Interviewer: What is the target, and where does the binder sit?

Designer: It is holo-[acyl-carrier-protein] synthase from Egibacter rhizosphaerae. The site spans helices, a strand and loops, mixing hydrophobic and charged side chains. Every structure and outcome here is computed rather than measured, with effects drawn from comparing predicted interfaces.

Interviewer: The target sequence is: MVGVGVDAIEIVRVRLALARTPSLVERLWTAAEGVHCTAPDGDLRVGSLATRFAAKEAVAKALGSGFHGFGFTDVEVVANADGKPEVVLHAGAAARAEEEGIARVHLSLSRTRDLALAQAVAVGAPR

The starting minibinder, 64 residues long, is: MRKHFTKEEIEQMREAAREFLKDMPGINAEKSFLKFYVLKGSPKHSLADWRKQFKKVFKEVLKE

The predicted pose of the binder on its target:
Amino acid sequence: MVGVGVDAIEIVRVRLALARTPSLVERLWTAAEGVHCTAPDGDLRVGSLATRFAAKEAVAKALGSGFHGFGFTDVEVVANADGKPEVVLHAGAAARAEEEGIARVHLSLSRTRDLALAQAVAVGAPR
Amino acid sequence: MRKHFTKEEIEQMREAAREFLKDMPGINAEKSFLKFYVLKGSPKHSLADWRKQFKKVFKEVLKE
Repeated sequence: MVGVGVDAIEIVRVRLALARTPSLVERLWTAAEGVHCTAPDGDLRVGSLATRFAAKEAVAKALGSGFHGFGFTDVEVVANADGKPEVVLHAGAAARAEEEGIARVHLSLSRTRDLALAQAVAVGAPR
Repeated sequence: MRKHFTKEEIEQMREAAREFLKDMPGINAEKSFLKFYVLKGSPKHSLADWRKQFKKVFKEVLKE
């Protein structure tokens, strides 16, 4: 089983949304993501939040019918020991992956000054 | 202040809803609104007013 998804978002849109509505951080990102994307001085790393927003969208597309049965915080982006982004699925997102026979979701993040991009590849168990 | 949404704003919400449903057929109104608000929202209206109007438009689009 292979699913793919791609998404891009303008970083300035995320910056403006968070400036107007700071509570979106808790609504769209997990607590761990929020901590990871906050600099020591308390400033939000908006580019990092934007890539994670795009990642959640890309993963939702790769799992099939978008955010059906799960929300933005059910798709969590974490950094592994090498600093590479990985996906952790929670609750309804994990259930969707199991239903589709998906064993892993590979993630690639990229950005320019203006755009955050994410690509997700959902793969089944090897056999 | 005024709570009027312009014809242009309404159409923007309608176009967004159509696009989101085409791209992600299972997306619900709340998730669609959050995506729209990040991508297209502005300080011209409150979060609550954007949410209320968008969900009304989203429901209309679902009937198409």

The first trial is Tyr37→Asn, in the binder's second helix. What happens?

Designer: It is expected to reduce affinity greatly. Tyr37 hydrogen-bonds to the target's Arg20 and Thr21 and lies against both, as well as Leu24. With asparagine, the binder has no reliable placement. The short amide probably cannot span the space the ring fills.

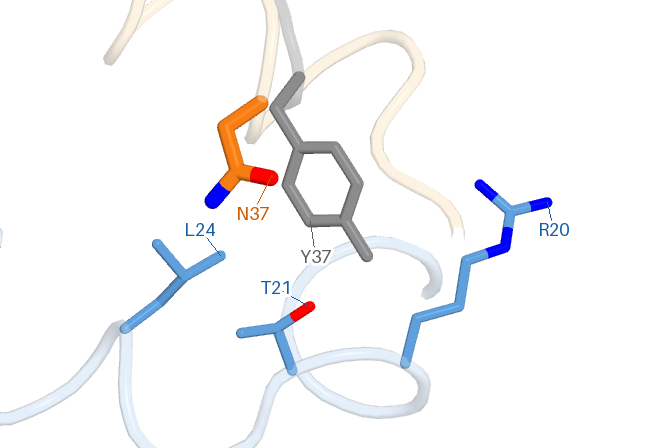
Tyr37→Asn beside target Arg20, Thr21 and Leu24, with the old side chain gray, the new one orange and target residues blue. Here and below, any dashes link polar atoms that lie close in one sampled model; some don't hold up in repeat predictions, and the text doesn't count them.

Interviewer: What about Pro43→Phe, in the loop after that helix?

Designer: Predicted affinity is about unchanged. Proline and phenylalanine both rest against the target's Arg20, so the larger ring finds no new partner. The starting design remains the current lead.

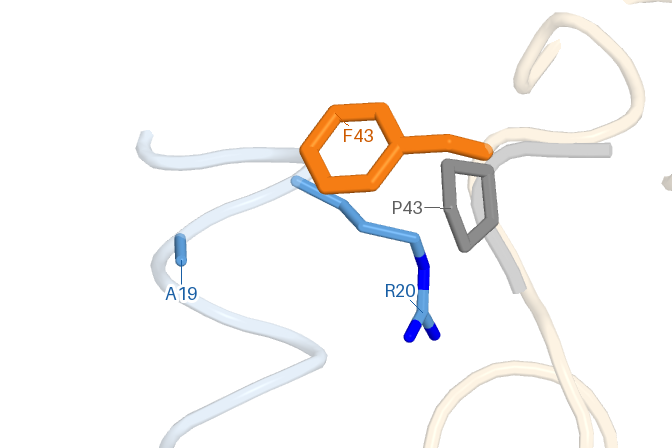
Pro43→Phe beside target Ala19 and Arg20.

Interviewer: And Tyr37→Glu?

Designer: That is expected to reduce affinity sharply. A carboxylate might seem a good match for the target's Arg20, but no dependable pose emerges. Charge apparently cannot replace tyrosine's hydrogen bonds and broad packing surface.

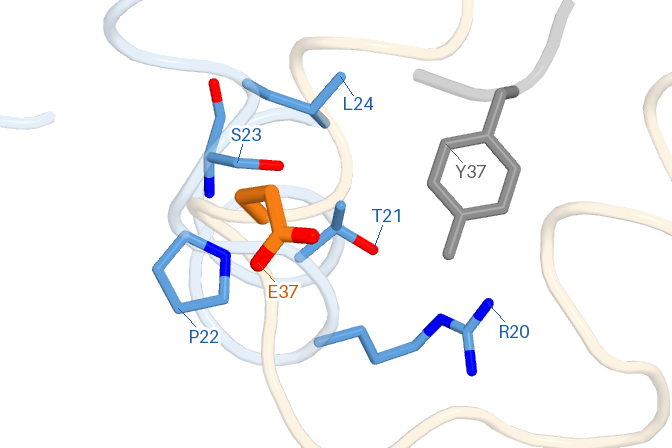
Tyr37→Glu laid onto the earlier design's pose, with target Arg20, Thr21, Pro22, Ser23 and Leu24.

Interviewer: How does Asp23→Glu fare together with Lys35→Leu?

Designer: The pair is expected to reduce affinity. Asp23, in the binder's first helix, forms a salt bridge with target Lys61, while Lys35, in the second, forms one with target Glu57. Glutamate lengthens one partner and leucine removes the other's charge. The resulting pose is uncertain, and either replacement could be responsible.

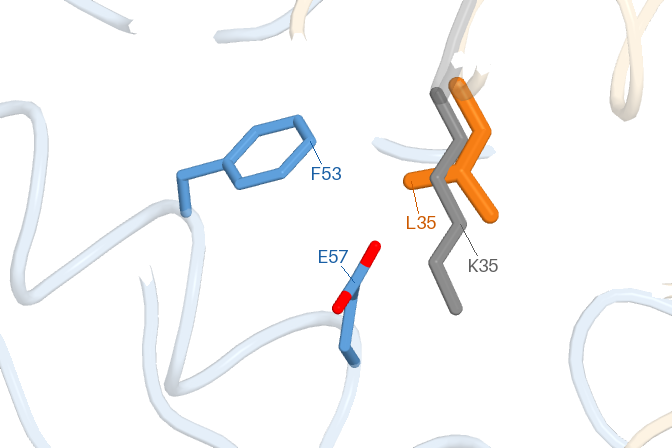
Lys35→Leu beside target Phe53 and Glu57.

Interviewer: What does Lys40→Tyr do, at the end of the second helix?

Designer: It is expected to enhance affinity, and the variant becomes the current lead. Lysine only grazes the target's Arg13, and tyrosine makes no consistent contact, so the contacts don't explain the gain. Removing a positive charge near an arginine is one possible reason.

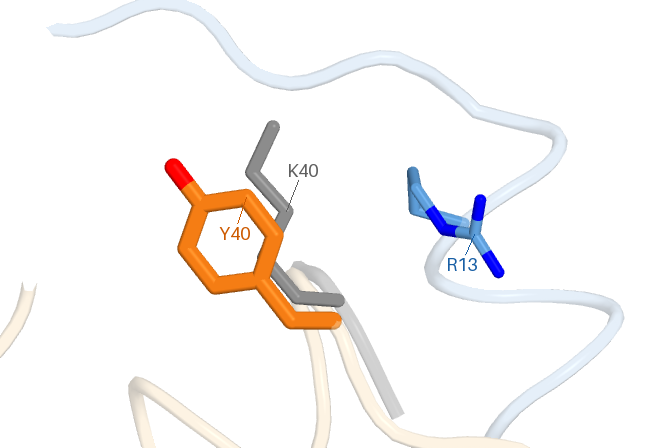
Lys40→Tyr beside target Arg13.

Interviewer: And Gly26→Phe, in the loop between the binder's first two helices?

Designer: Affinity is expected to stay much the same. Glycine brushes the target's Ser65, Phe67 and His68, whereas phenylalanine settles against His68. That contact brings no evident benefit, so glycine stays.

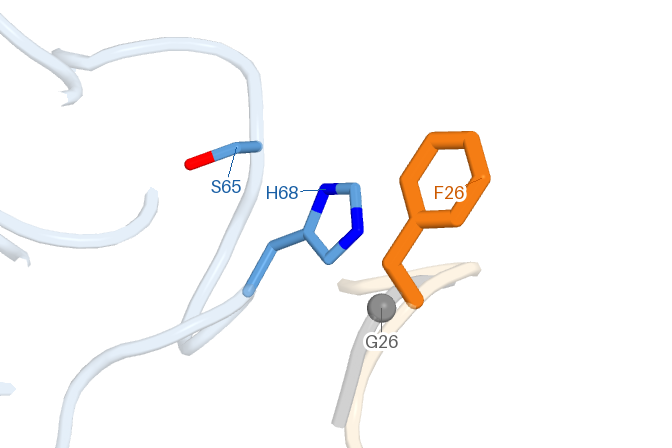
Gly26→Phe beside target Ser65 and His68.

Interviewer: What comes of Gly41→Asp, just past the second helix?

Designer: This replacement is expected to reduce affinity. In the current lead, Gly41's backbone hydrogen-bonds to target Arg20, and with aspartate the binder cannot be placed with confidence. Glycine allows backbone angles that other residues find costly, which may matter where the chain leaves the helix.

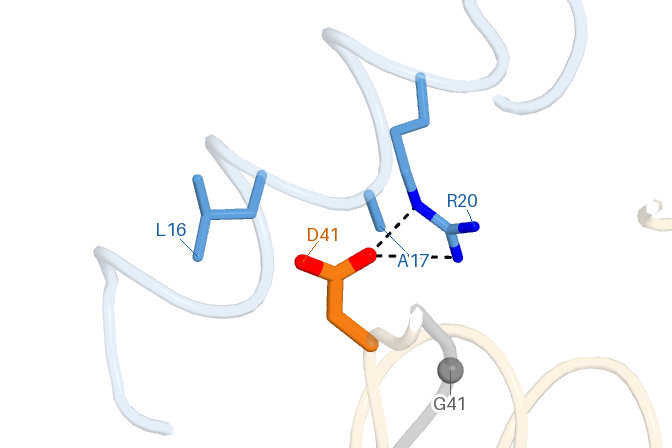
Gly41→Asp beside target Leu16, Ala17 and Arg20.

Interviewer: Suppose Gly26→Ala comes with Tyr37→Phe.

Designer: Together they are expected to reduce affinity greatly. Phenylalanine keeps the ring but lacks the hydroxyl for side-chain hydrogen bonds to target Arg20 and Thr21, and no settled pose remains. I suspect that loss, since position 26 tolerates even phenylalanine, but this trial doesn't separate the two replacements.

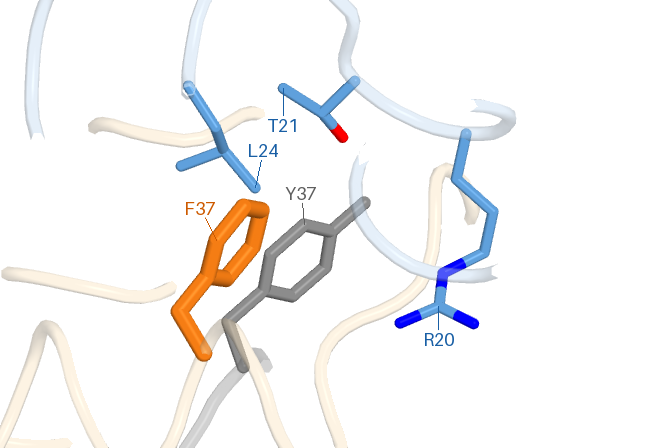
Tyr37→Phe beside target Arg20, Thr21 and Leu24.

Interviewer: What about Leu39→Lys, in the second helix, with Pro43→Asp?

Designer: That combination is expected to enhance affinity, and both enter the current lead. Lys39 keeps leucine's backbone hydrogen bond to target Arg13, though here it gives up the packing against Ile9. Asp43 lies against target Arg20, as proline does. Its negative charge plausibly suits that arginine, but no salt bridge appears, and neither replacement can take the credit from this trial alone.

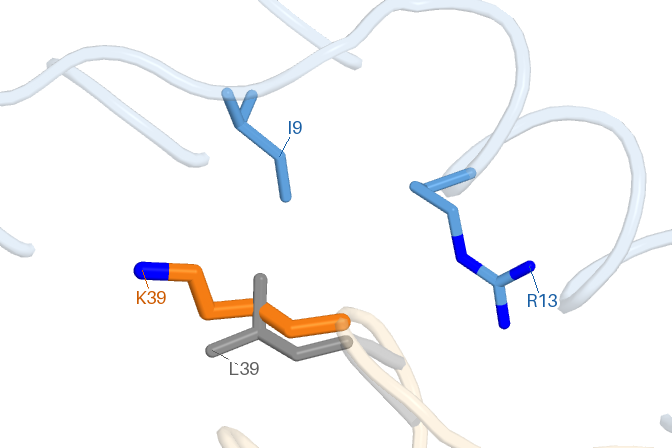
Leu39→Lys beside target Ile9 and Arg13.

Interviewer: How about Gly26→Leu plus Tyr37→His?

Designer: They are expected to reduce affinity by a wide margin. Gly26 only skims target Ser65 and His68, while Tyr37 is closely engaged with Arg20, Thr21 and Leu24. The variant has no trustworthy pose. Histidine is aromatic and can hydrogen-bond, but may lack tyrosine's reach. The leucine could contribute too.

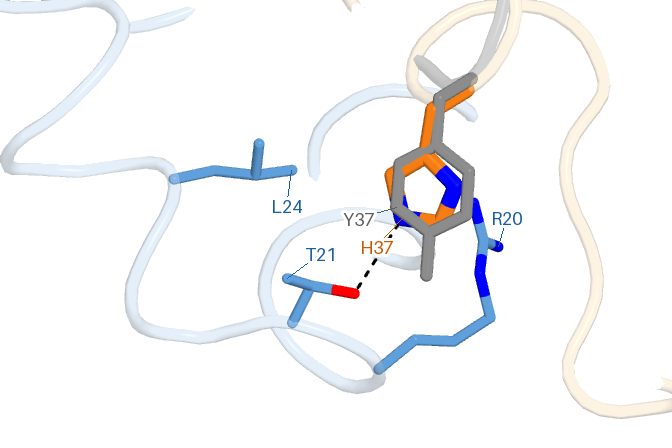
Tyr37→His beside target Arg20, Thr21 and Leu24.

Interviewer: What follows from Lys31→Ala, early in the second helix, with Ser42→Thr in the loop beyond it?

Designer: These are expected to enhance affinity greatly, and both are carried forward. Lys31 lies against target Phe67 and Phe72, while alanine touches only Phe67. The neighbouring binder loop gains contacts, however: Pro25 meets target Ser65, Gly26 forms a backbone-to-backbone hydrogen bond with that serine, and Ile27 rests on Phe67. Position 42 just brushes target Arg20 either way. My inference is that a smaller residue at 31 lets the loop settle onto the target, although the replacements arrive together.

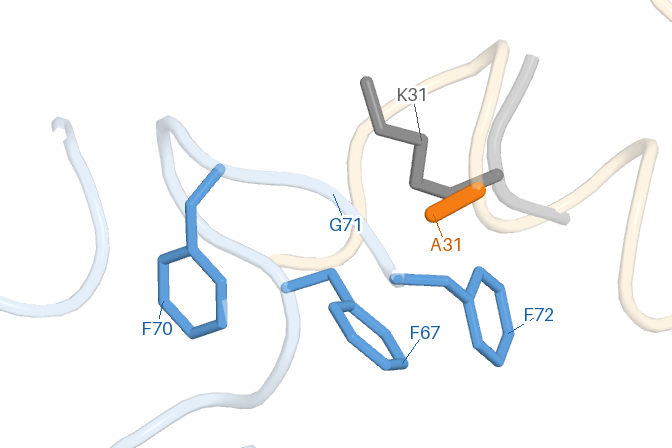
Lys31→Ala beside target Phe67, Phe70, Gly71 and Phe72.

Interviewer: And Leu47→Asp, in the binder's third helix?

Designer: No real change in affinity is predicted, so leucine stays. Leu47 leans on target Thr21 and Arg27. Aspartate keeps the Thr21 contact and forms a salt bridge with Arg27. But binder Arg51 now sits near that same positive charge, Asp23 loses its bridge to target Lys61, and Pro25 leaves target Ser65. The gains and losses may cancel.

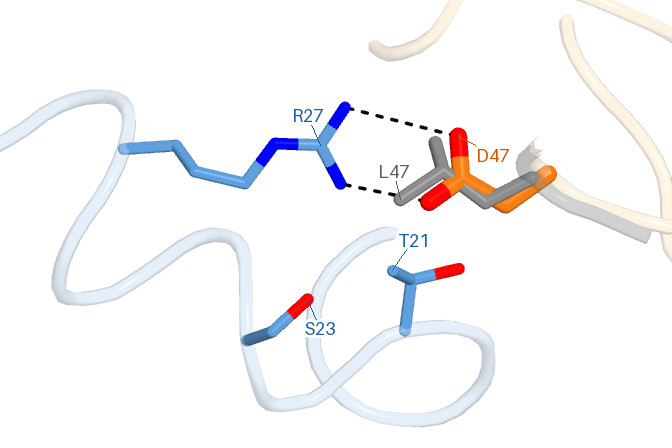
Leu47→Asp beside target Thr21, Ser23 and Arg27.

Interviewer: What about Met24→Trp, in the loop after the first helix, with Gly41→Ala?

Designer: That pair is expected to reduce affinity severely. Met24 nestles among target Glu57, Lys61, Gly66 and Phe67. Tryptophan trades Glu57 and Phe67 for Gly64 and Ser65, and the binder's Asp23 salt bridge and Pro25 contact disappear. Ala41 retains the backbone hydrogen bonds to target Arg13 and Arg20, and binder Thr42 adds one to Arg20. The bulky tryptophan therefore seems the likelier cause, though it isn't isolated.

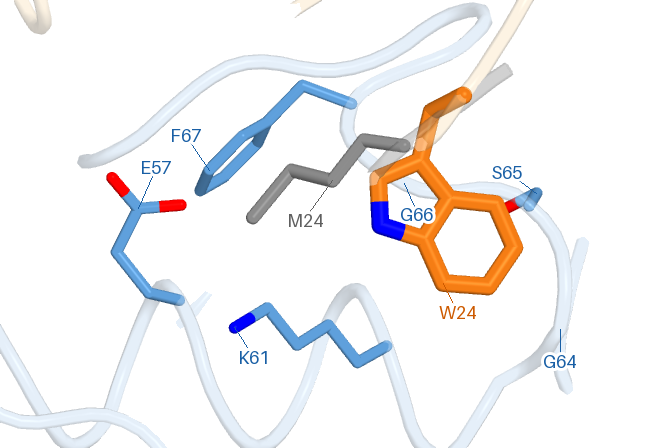
Met24→Trp beside target Glu57, Lys61, Gly64, Ser65, Gly66 and Phe67.

Interviewer: Lys39→Leu and Thr42→Ser restore starting residues. What is their effect?

Designer: Affinity is expected to hold roughly steady, and the current lead stands. Lys39 by now touches target Ile9 as well as bonding to Arg13 through its backbone, and leucine does likewise. Position 42 stays marginal. Binder Ala31 and Val38 pick up target Phe72 and Ala17 respectively, while Gly41 loses its bond to Arg13. Unless the reversals offset each other, this suggests that Asp43 and Ala31 account for most of their pairs' earlier gains.

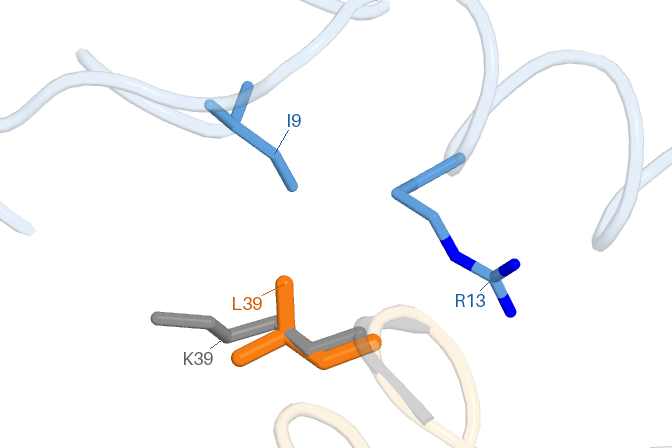
Lys39→Leu beside target Ile9 and Arg13.

Interviewer: What does Met24→Ile do?

Designer: It is expected to reduce affinity. Isoleucine keeps target Lys61 and Gly66 but misses Glu57 and Phe67. The binder loop also loses Pro25's contact and the backbone hydrogen bonds from Gly26 and Asn28 to target Ser65 and Phe67. Being hydrophobic seems insufficient when the side chain is shorter and branches near the backbone.

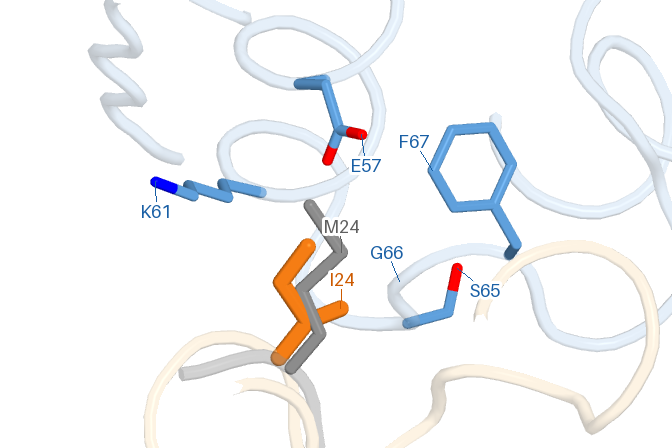
Met24→Ile beside target Glu57, Lys61, Ser65, Gly66 and Phe67.

Interviewer: And Met24→Tyr with Gly26→Ser?

Designer: This trial is expected to reduce affinity greatly. Like tryptophan, tyrosine leaves target Glu57 and Phe67 for Gly64 and Ser65. Ser26 contacts and hydrogen-bonds to target His68 in place of glycine's bond with Ser65. The binder's Asp23 bridge and Pro25 contact go too. A ring may fit poorly in methionine's place, though serine's share is unknown.

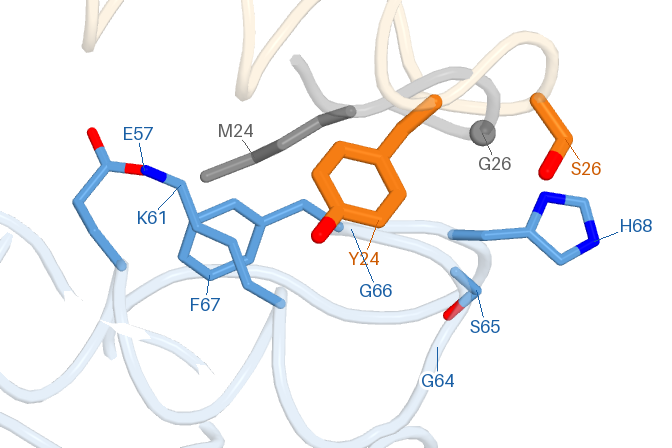
Met24→Tyr and Gly26→Ser beside target Glu57, Lys61 and the loop from Gly64 to His68.

Interviewer: How does Met24→Arg fare?

Designer: Arginine is expected to reduce affinity sharply. It gains a salt bridge with target Glu57, but puts a positive charge beside Lys61 and loses methionine's contact with Phe67. Binder Pro25 also comes off target Ser65. A flexible, neutral chain seems better suited to a spot flanked by both charges.

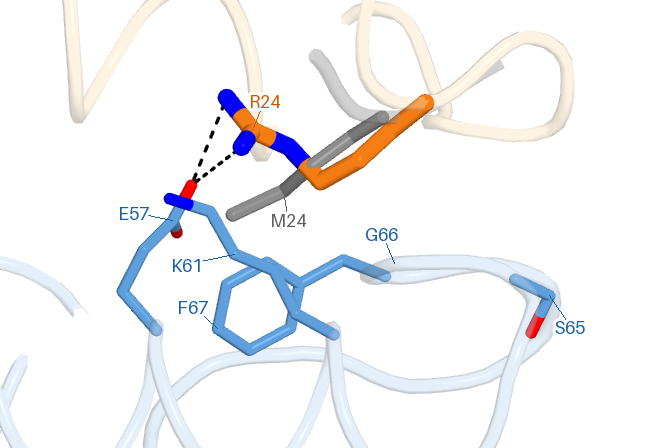
Met24→Arg beside target Glu57, Lys61, Ser65, Gly66 and Phe67.

Interviewer: What about Lys35→Tyr?

Designer: That is expected to reduce affinity. Tyrosine hydrogen-bonds to target Asp7 and lies against Phe53 and Glu57, but cannot keep lysine's salt bridge. Binder Gly26 gains a bond to target His68, yet Asp23 loses its bridge to Lys61 and Met24 loses Glu57. As with the leucine variant, the missing positive charge may be part of the cost.

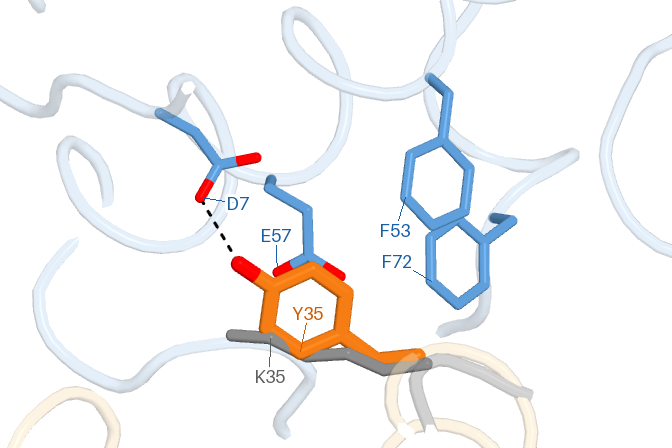
Lys35→Tyr beside target Asp7, Phe53, Glu57 and Phe72.

Interviewer: And Ala31→Ile?

Designer: The replacement is expected to reduce affinity. Isoleucine reaches target Gly71 and Phe72 in addition to Phe67, but binder Ile27 loses its own Phe67 contact and the Asp23 bridge breaks. Like lysine, it may take up room the neighbouring loop needs.

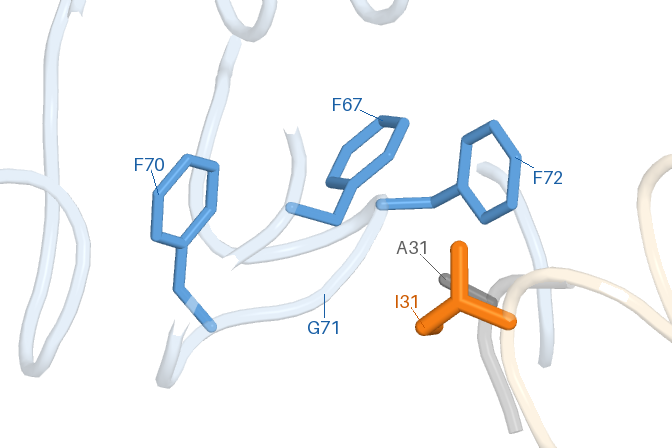
Ala31→Ile beside target Phe67, Phe70, Gly71 and Phe72.

Interviewer: Which design comes out best overall?

Designer: The one carrying Lys31→Ala, Leu39→Lys, Lys40→Tyr, Ser42→Thr and Pro43→Asp. Its interface is confidently predicted, and together these replacements are expected to enhance affinity greatly over the start.

Its sequence is: MRKHFTKEEIEQMREAAREFLKDMPGINAEASFLKFYVKYGTDKHSLADWRKQFKKVFKEVLKE

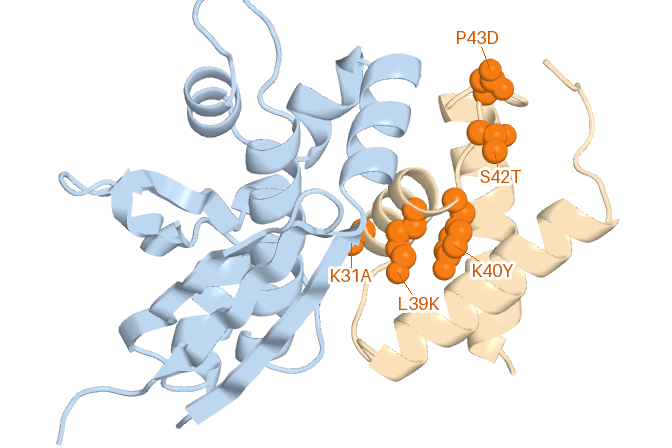
The whole final complex, with the target pale blue, the binder pale orange and side chains that differ from the start as orange spheres.

Interviewer: So what does this target want from a binder?

Designer: The predictions favor tyrosine at binder position 37, offering both a ring and a hydroxyl to the target's Arg20, Thr21 and Leu24 patch. At 24 they favor slender, neutral methionine, reaching target Glu57 and Phe67. Small alanine is preferred at 31, apparently letting the binder loop from Pro25 to Asn28 lie along target Ser65 and Phe67.

They also favor keeping the binder's acidic Asp23 opposite target Lys61, basic Lys35 opposite Glu57, and Gly41 where the backbone meets Arg13 and Arg20. Near those arginines, tyrosine at 40 is preferred to lysine, and aspartate at 43 probably helps. Binder Leu34 covers target Leu28 and Phe72, and Val38 covers Val14 and Phe53, though no trial varies either hydrophobic residue. Positions 39, 42 and 47 look more forgiving.

The predictions argue against replacing Tyr37, putting rings, branching or positive charge at 24, adding bulk at 31, or removing the charge at 35. A new contact is not enough in itself, because the variants that gain one often give up others nearby.